# Nanobody against fatty acid-binding protein 12: what each mutation did at the interface

Target, fatty acid-binding protein 12 from Thoracicalcarea: MTIPGVYRHESSENLDAFFSAVGVPWVPRKIMCNSHPCVEVTDEGEDSFRIKTVTMLKTLDRKFKLGEKFEDSLMSGDKTENVIRREGDSLIQEQDSVKGKIVITRAFTEAGMDMTLEHKDSGVKATRHFRRRTTA

Starting binder, a nanobody (VHH): QVQLQESGGGLVQPGGSLRLSCAASGSSIINYFMGWYRQDPGKGRELVALINPNGRTNYAGSVKGRFTISRDNAKNTVYLEMSSLKPEDTAVYYCNAVLFRGVFKFRDFWGQGTQVTVSS

Backbone model:
């Protein structure tokens, strides 16, 4: 099983309800729910990864080391504190902000990547399903 | 502040085509996310098509392959080319403009809508 790869979004479930629970206003929420991002994951060595996400709104490009805290931002501009750990073929991200705790689980297979998003304060969960690009 | 005026709606038979226009005034739309939404009576608005400032587009699954959104920044206008129209495409169509400023602050503006009716 390999985590590095290029993943194209195919489908999502409950994403509108998830963004609503996080507090995303209606218009941006509709834009985000109809985004079909492309995610590139690169193994940087020494327990480090790079996740580049290309969306209609912006390109997010993050490098991180497993187990080390890093700061990021929500769409609202609110600061987030993040830690990502590896469990087998999964990357589990815990994100904390004034909007609450969000857990993002990325489960990788040869076929693709399944992303689960959970807003802990409300218990609302969403999923996003990505297909792995196999072009060499 | 931007003001939006839709036009081009009307009555069309199934399988027909229409072109909607959204003329903007007050400000240039060059940096705006532009979109078309539609609404049946008694239901919520739904997204139909989006185009960002760089020309990237996205479509609702129900219209993909049949509808095309485009922008002409020189004319300050956005279009929705609709083909292979179906009775379920009957709705009031609204133009929307969203300006994202800085750290994800945004302002949005709506037109008054144009009726599209596909008879069956």

Every structure and every verdict on binding here was computed; nothing was measured. Residues are numbered sequentially along each chain.

The site is mostly greasy, with polar backbone within reach. On the target, a helical stretch supplies W26, P28, K30, I31 and N34, with P25 beside it, and two loops add T55, M56, L57, M75 and S76. In the starting model, the binder's CDR1 residue F33 sat on target M56 and L57. From CDR2, L50 covered I31 and M56, while N52, R56 and N58 hydrogen-bonded to the target's backbone. From CDR3, F100 met I31 and L57, F104 met M75 and S76, and F106 met P25 and P28. Framework residues Y37, R45 and W110 lay against W26, and L47 against N34.

Each mutation below was made on the running best at that point.

## Round 1: F104Y

Predicted effect of F104Y on target engagement: comparable to the running best. This CDR3 phenylalanine had rested on the target's M75 and S76; the tyrosine kept only S76. Tyrosine is still a large aromatic, which probably explains why so little changed. The starting design remained the running best.

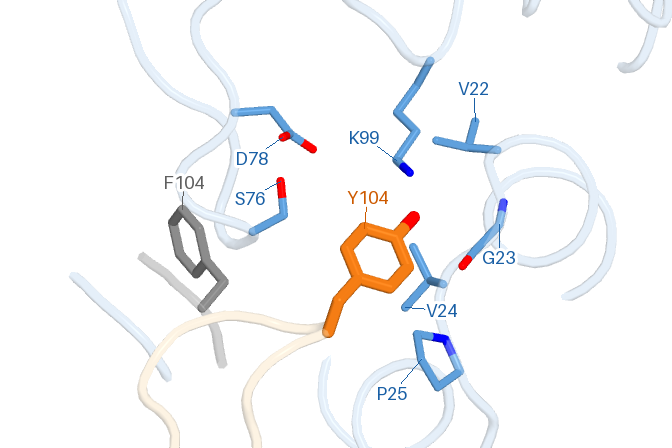
F104Y in close-up, old side chain gray and new one orange, with target residues including V24, P25 and S76 in blue. Only one of the repeated predictions is pictured each time, with dashes for its possible hydrogen bonds; the text counts only contacts that most of the models share.

## Round 2: D108F

Change: D108F. Predicted effect on the binder's hold on the target: looser. D108, late in CDR3, had only grazed the target's V27. The phenylalanine made real contact with P28, but L47 of the binder lost its contact with N34. The new ring may have cost more nearby than it earned. The start stayed in front.

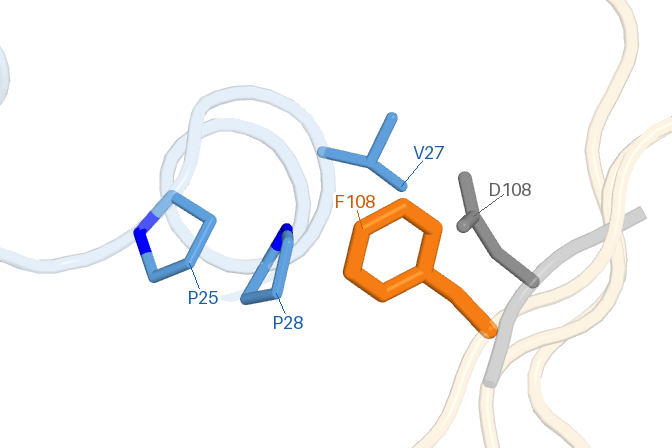
D108F in close-up, with target residues P25, V27 and P28.

## Round 3: L50F

The L50F mutation was predicted to compromise affinity for the target. L50 in CDR2 had touched the target's I31 and M56. The phenylalanine kept I31 but swapped M56 for N34, and L47 again lost N34. The likely problem was size: a bulky ring in a spot that a leucine had filled. The running best was unchanged.

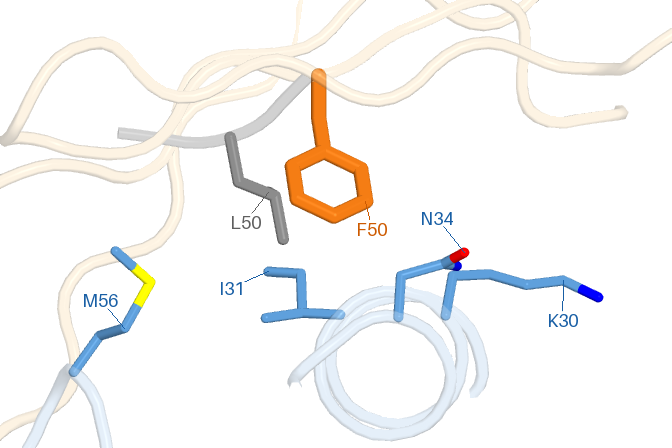
L50F in close-up, with target residues K30, I31, N34 and M56.

## Round 4: F106I

The modeled complex suggested that F106I, versus the running best, loosened binding to the target by a wide margin. F106 in CDR3 had lain against the target's P25 and P28. With isoleucine there, the model no longer placed the binder reliably, so no new contacts can be read. Flat aromatic rings generally suit prolines, and losing one is a plausible cause. The start was kept.

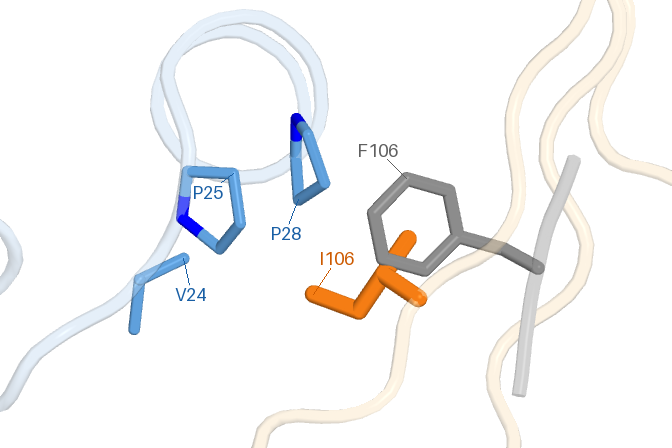
F106I in close-up, with target residues V24, P25 and P28.

## Round 5: F33W, L50W and F100Y

After F33W, L50W and F100Y together, the binder was predicted to hold on to the target more loosely than the running best did. All three residues had shared one greasy area of the target: F33 on M56 and L57, L50 on I31 and M56, F100 on I31 and L57. The variant gave no trustworthy placement for any of them. Two added tryptophans may have overfilled the area, but the three changes can't be separated. The start carried on.

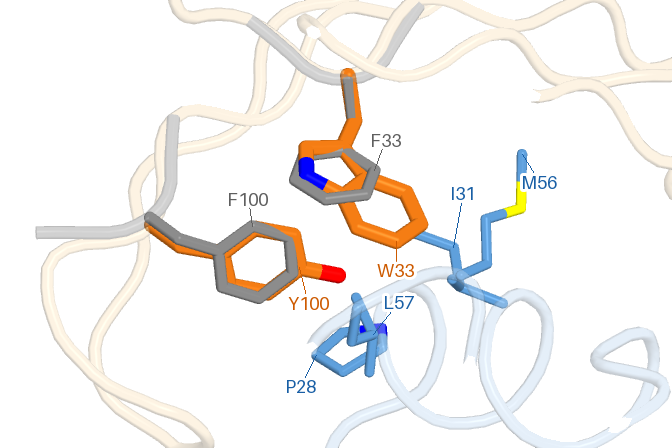
F33W and F100Y in close-up, with target residues P28, I31, M56 and L57.

## Round 6: D108G

Predicted effect of D108G on target engagement: reduced relative to the running best. The aspartate's slight touch on the target's V27 disappeared, and L47 once more lost N34. So little direct contact was at stake that the contacts hardly explain the result; the lost negative charge may matter in some indirect way. The running best stood.

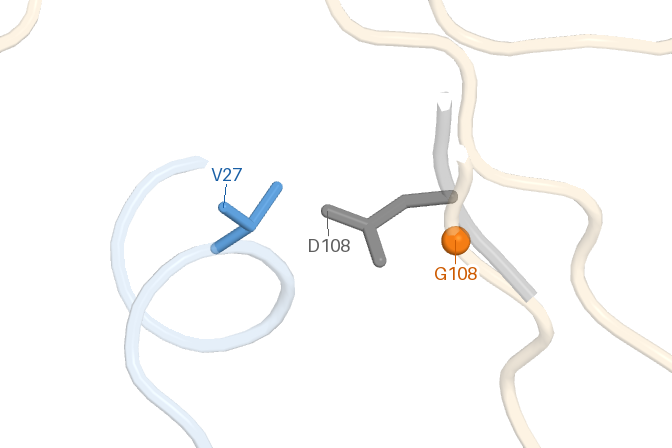
D108G in close-up, with target residue V27.

## Round 7: R56M, N96Y and F106M

Change: R56M, N96Y and F106M. Predicted effect on the binder's hold on the target: much looser. Beforehand, R56 hydrogen-bonded to the backbone of the target's T55, N96 just reached V27, and F106 covered P25 and P28. Afterwards none of the three had a dependable position. Loss of the aromatic ring at 106 is a reasonable suspect, though this round alone can't assign blame. The start was still the one to beat.

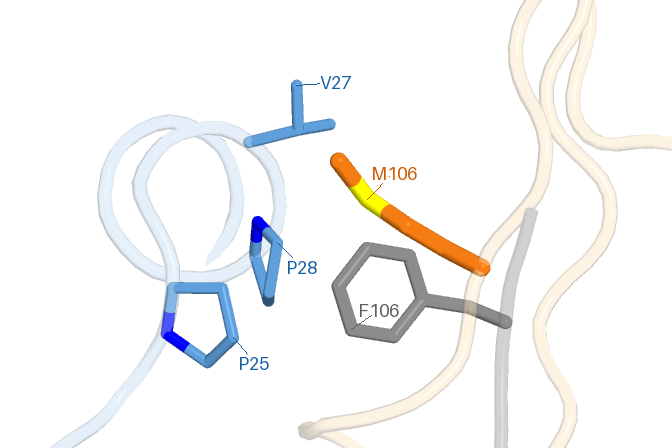
F106M in close-up, with target residues P25, V27 and P28.

## Round 8: R56M

The R56M mutation, now on its own, was predicted to boost affinity for the target. The arginine's hydrogen bond to the backbone of T55 was given up, and the new methionine packed against the target's own M56. A flexible, uncharged side chain probably suits that greasy neighbor better than a charged one. R56M was carried forward as the new running best.

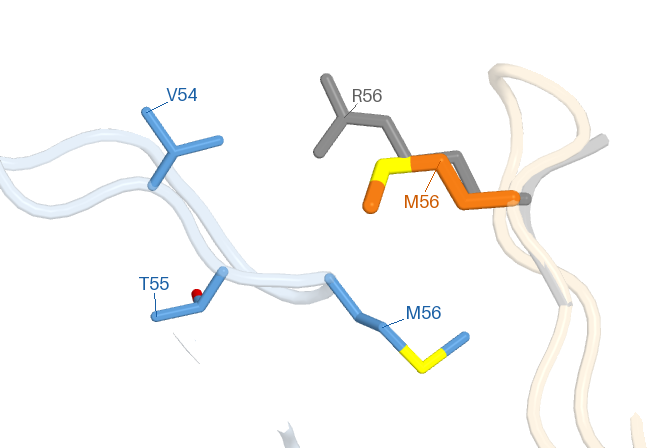
R56M in close-up, with target residues V54, T55 and M56.

## Round 9: N58S

The modeled complex suggested that N58S, versus the running best, tightened binding to the target. Both side chains hydrogen-bonded to the backbone of the target's N34, and both touched its M56. The listed contacts therefore don't explain the gain; at most, they show that the smaller serine could do the same job. The running best now carried R56M and N58S.

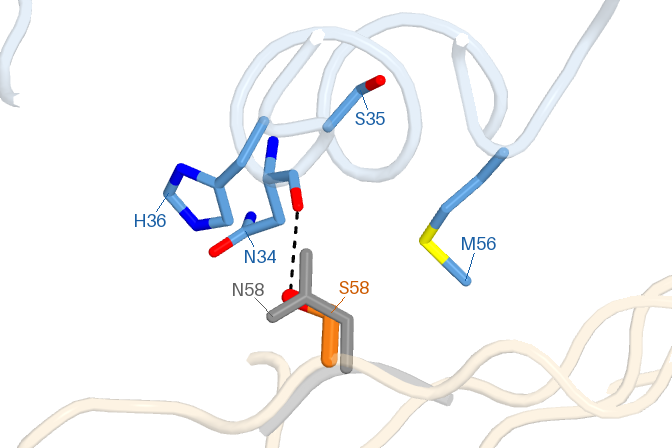
N58S in close-up, with target residues N34, S35, H36 and M56.

## Round 10: L50I

After L50I, the binder was predicted to hold on to the target about as tightly as the running best did. Isoleucine met the same two target residues as leucine, I31 and M56. The two side chains are equal in size and equally greasy, which fits the tie. The running best kept its leucine.

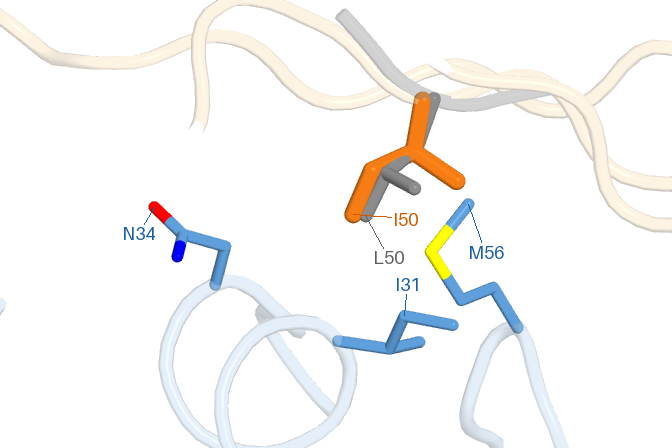
L50I in close-up, with target residues I31, N34 and M56.

## Round 11: M56I, S58L and F104S

Predicted effect of M56I, S58L and F104S on target engagement: reduced relative to the running best. Binder residue 56 went from packing on the target's M56 to grazing it. At 58, leucine touched N34, S35 and M56 but had no hydrogen bond to N34's backbone. At 104, serine kept only a faint touch on S76, and F33 lost M56. Less greasy surface at 104 and a lost polar bond at 58 may both have hurt, but the shares are unknown. The running best stayed.

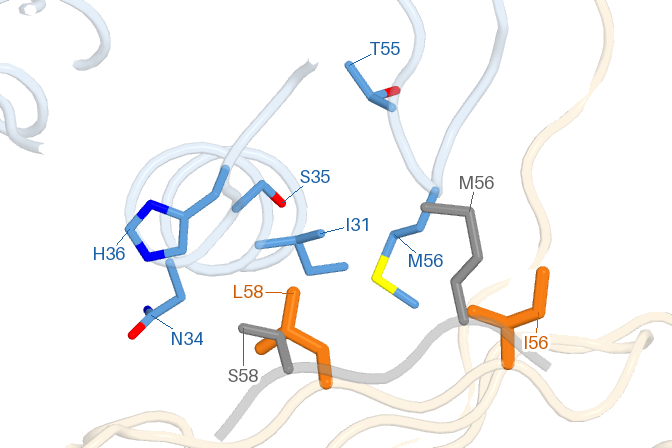
M56I and S58L in close-up, with target residues including I31, N34, T55 and M56.

## Round 12: F106Q

Change: F106Q. Predicted effect on the binder's hold on the target: looser. Glutamine kept P28 but lost P25, while N96 and V98 of the binder both picked up V27. Those extra contacts evidently didn't compensate, probably because a polar side chain is a poor stand-in for an aromatic one beside prolines. Nothing was carried forward.

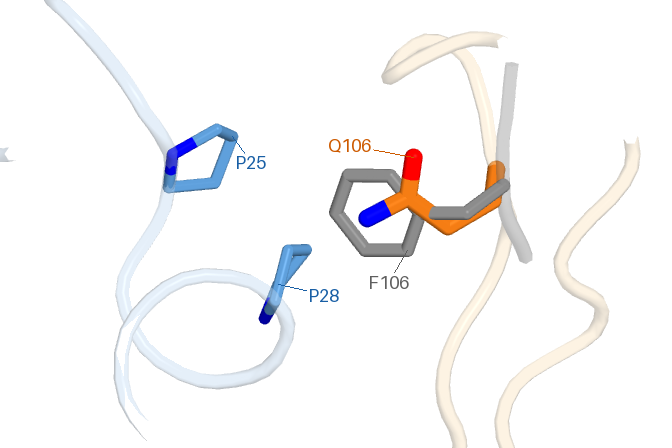
F106Q in close-up, with target residues P25 and P28.

## Round 13: F106L

The F106L mutation was predicted to compromise affinity for the target. Leucine held on to P25 but lost P28, the reverse of glutamine. It is greasy enough, so the missing piece is more likely the breadth of the aromatic ring. F106 remained in the running best.

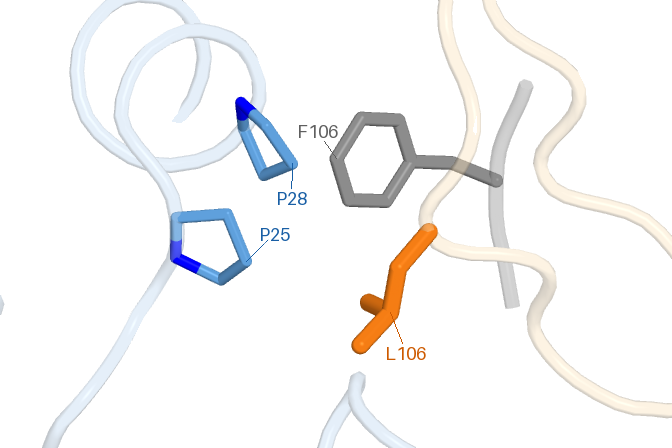
F106L in close-up, with target residues P25 and P28.

## Round 14: F104W

The modeled complex suggested that F104W, versus the running best, did not change binding to the target. Tryptophan kept M75 and S76 and added V24 and P25, yet gained nothing in the ranking. The contacts don't say why the wider reach failed to pay. Phenylalanine stayed.

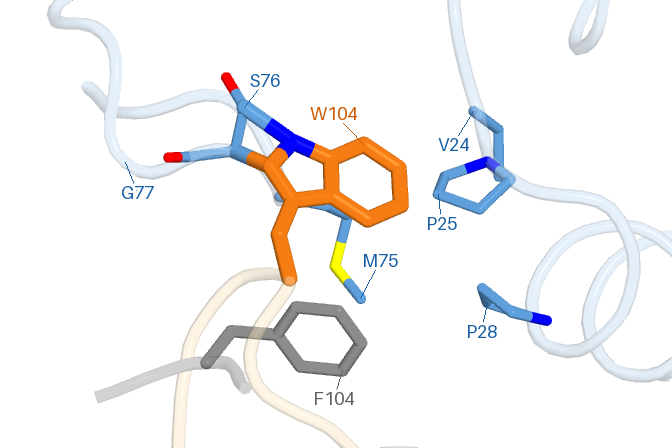
F104W in close-up, with target residues including V24, P25, M75 and S76.

## Round 15: S58N, N96D and D108L

After S58N, N96D and D108L, the binder was predicted to hold on to the target more loosely than the running best did. The restored asparagine kept the bond to N34's backbone and added one to H36. D96 still only grazed V27, while L108 packed on it properly. More contacts, weaker prediction: losing the acid at 108 may be part of it, but the three can't be untangled. The running best held.

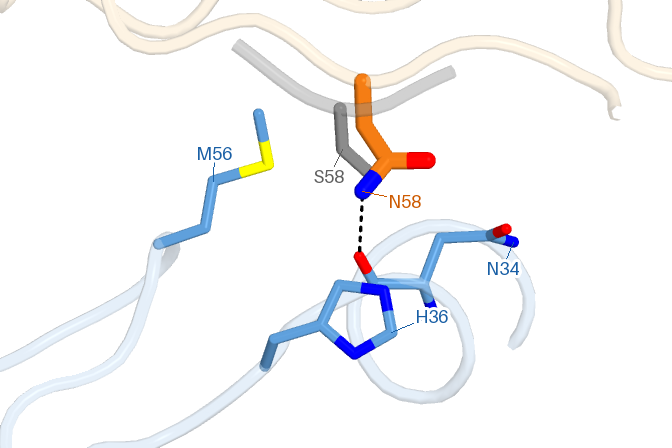
S58N in close-up, with target residues N34, H36 and M56.

## Round 16: N52I

Predicted effect of N52I on target engagement: reduced relative to the running best. N52 in CDR2 had hydrogen-bonded to the backbone of the target's M56. Isoleucine packed on M56 instead, but its side chain cannot hydrogen-bond, and that loss is the likely cause. Asparagine was retained.

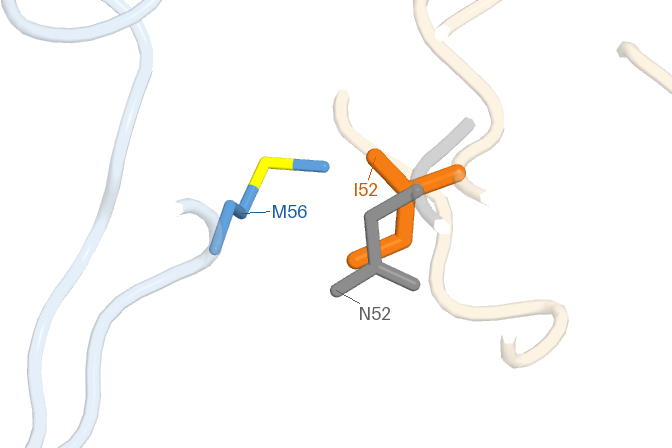
N52I in close-up, with target residue M56.

## Round 17: F33I, G102N and V103M

Change: F33I, G102N and V103M. Predicted effect on the binder's hold on the target: tighter. I33 kept only L57, having given up I31 and M56, and F100 also lost I31. In CDR3, though, N102 gained S76 and G77, and M103, where valine had just brushed G77, reached F19, V24, M32 and M75, with a backbone-to-backbone hydrogen bond to M75. The long, greasy methionine plausibly did much of the work, but the three weren't tested apart. All three joined the running best.

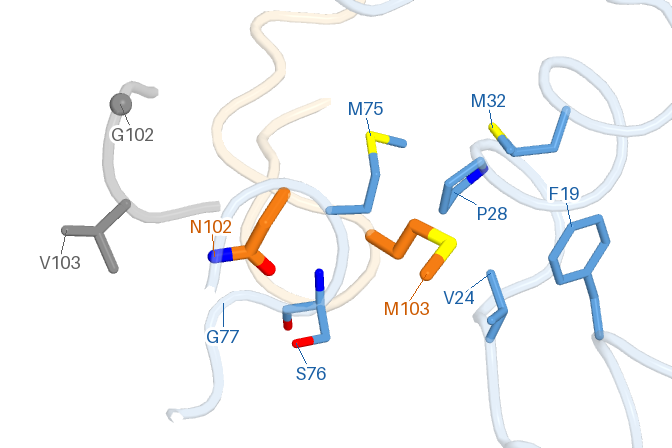
G102N and V103M in close-up, with target residues including F19, V24, M32, M75 and S76.

## Round 18: S58G, N96F and M103I

The combination of S58G, N96F and M103I was predicted to compromise affinity for the target severely. G58 has no side chain to bond with N34's backbone and only skimmed M56. F96 gained V27. I103 kept a trace of M32 and lost the rest, including the backbone bond to M75; N102 lost S76 and G77, and F104 lost G23. The shorter side chain at 103 may have undone that whole corner, though the changes came together. The running best was left as it was.

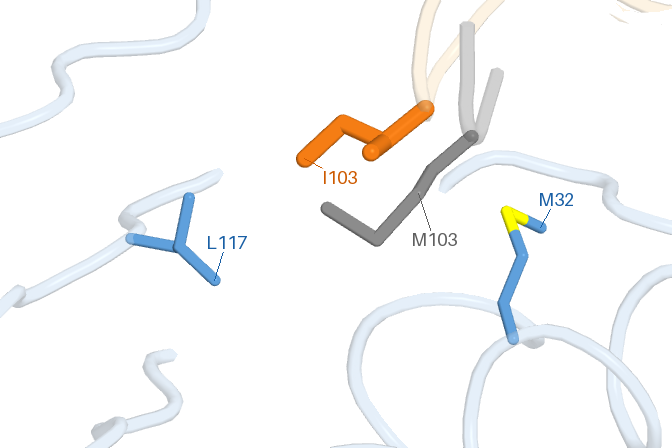
M103I in close-up, with target residues M32 and L117.

## The final design

The overall best was the round 17 binder, carrying F33I, R56M, N58S, G102N and V103M. It was predicted to bind far better than the start, with a confidently modeled interface.

Final binder: QVQLQESGGGLVQPGGSLRLSCAASGSSIINYIMGWYRQDPGKGRELVALINPNGMTSYAGSVKGRFTISRDNAKNTVYLEMSSLKPEDTAVYYCNAVLFRNMFKFRDFWGQGTQVTVSS

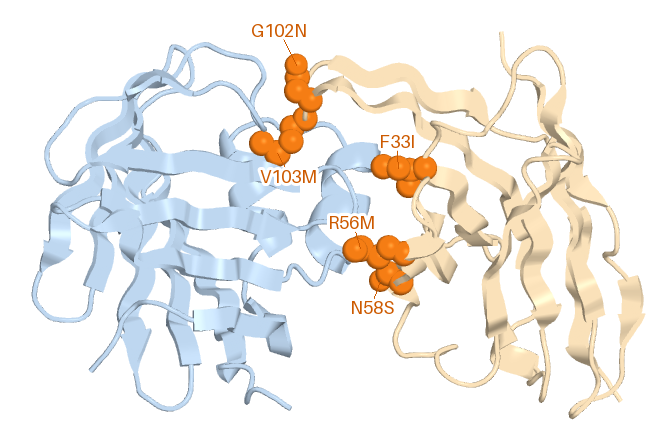
The whole final complex, target pale blue and binder pale orange, with the side chains that differ from the start as orange spheres.

## What this target wants from a binder

The predictions favor an aromatic at 106, against the target's P25 and P28. Isoleucine, leucine and glutamine each ranked lower there, and methionine did so in a combination. Position 104 accepted phenylalanine, tyrosine or tryptophan equally; serine appeared only in a losing trio.

In CDR2, the predictions favor a mid-sized aliphatic at 50, leucine or isoleucine, over a bulky ring. They favor asparagine at 52, for its bond to the backbone of the target's M56, and a small polar serine at 58, bonded to N34's backbone. At 56, methionine beat arginine on its own.

At the far end of CDR3, methionine at 103 and asparagine at 102 look useful for reaching the pocket around M75 and S76, although they arrived together with F33I, so their individual worth is unproven. D108 is best left alone: phenylalanine and glycine both ranked lower, leucine did so in a combination, and the contacts don't really show why.

The broader caution is that extra contacts didn't reliably bring a better prediction. Keeping the ring at 106 and the polar bonds from CDR2 looked safer than adding bulk.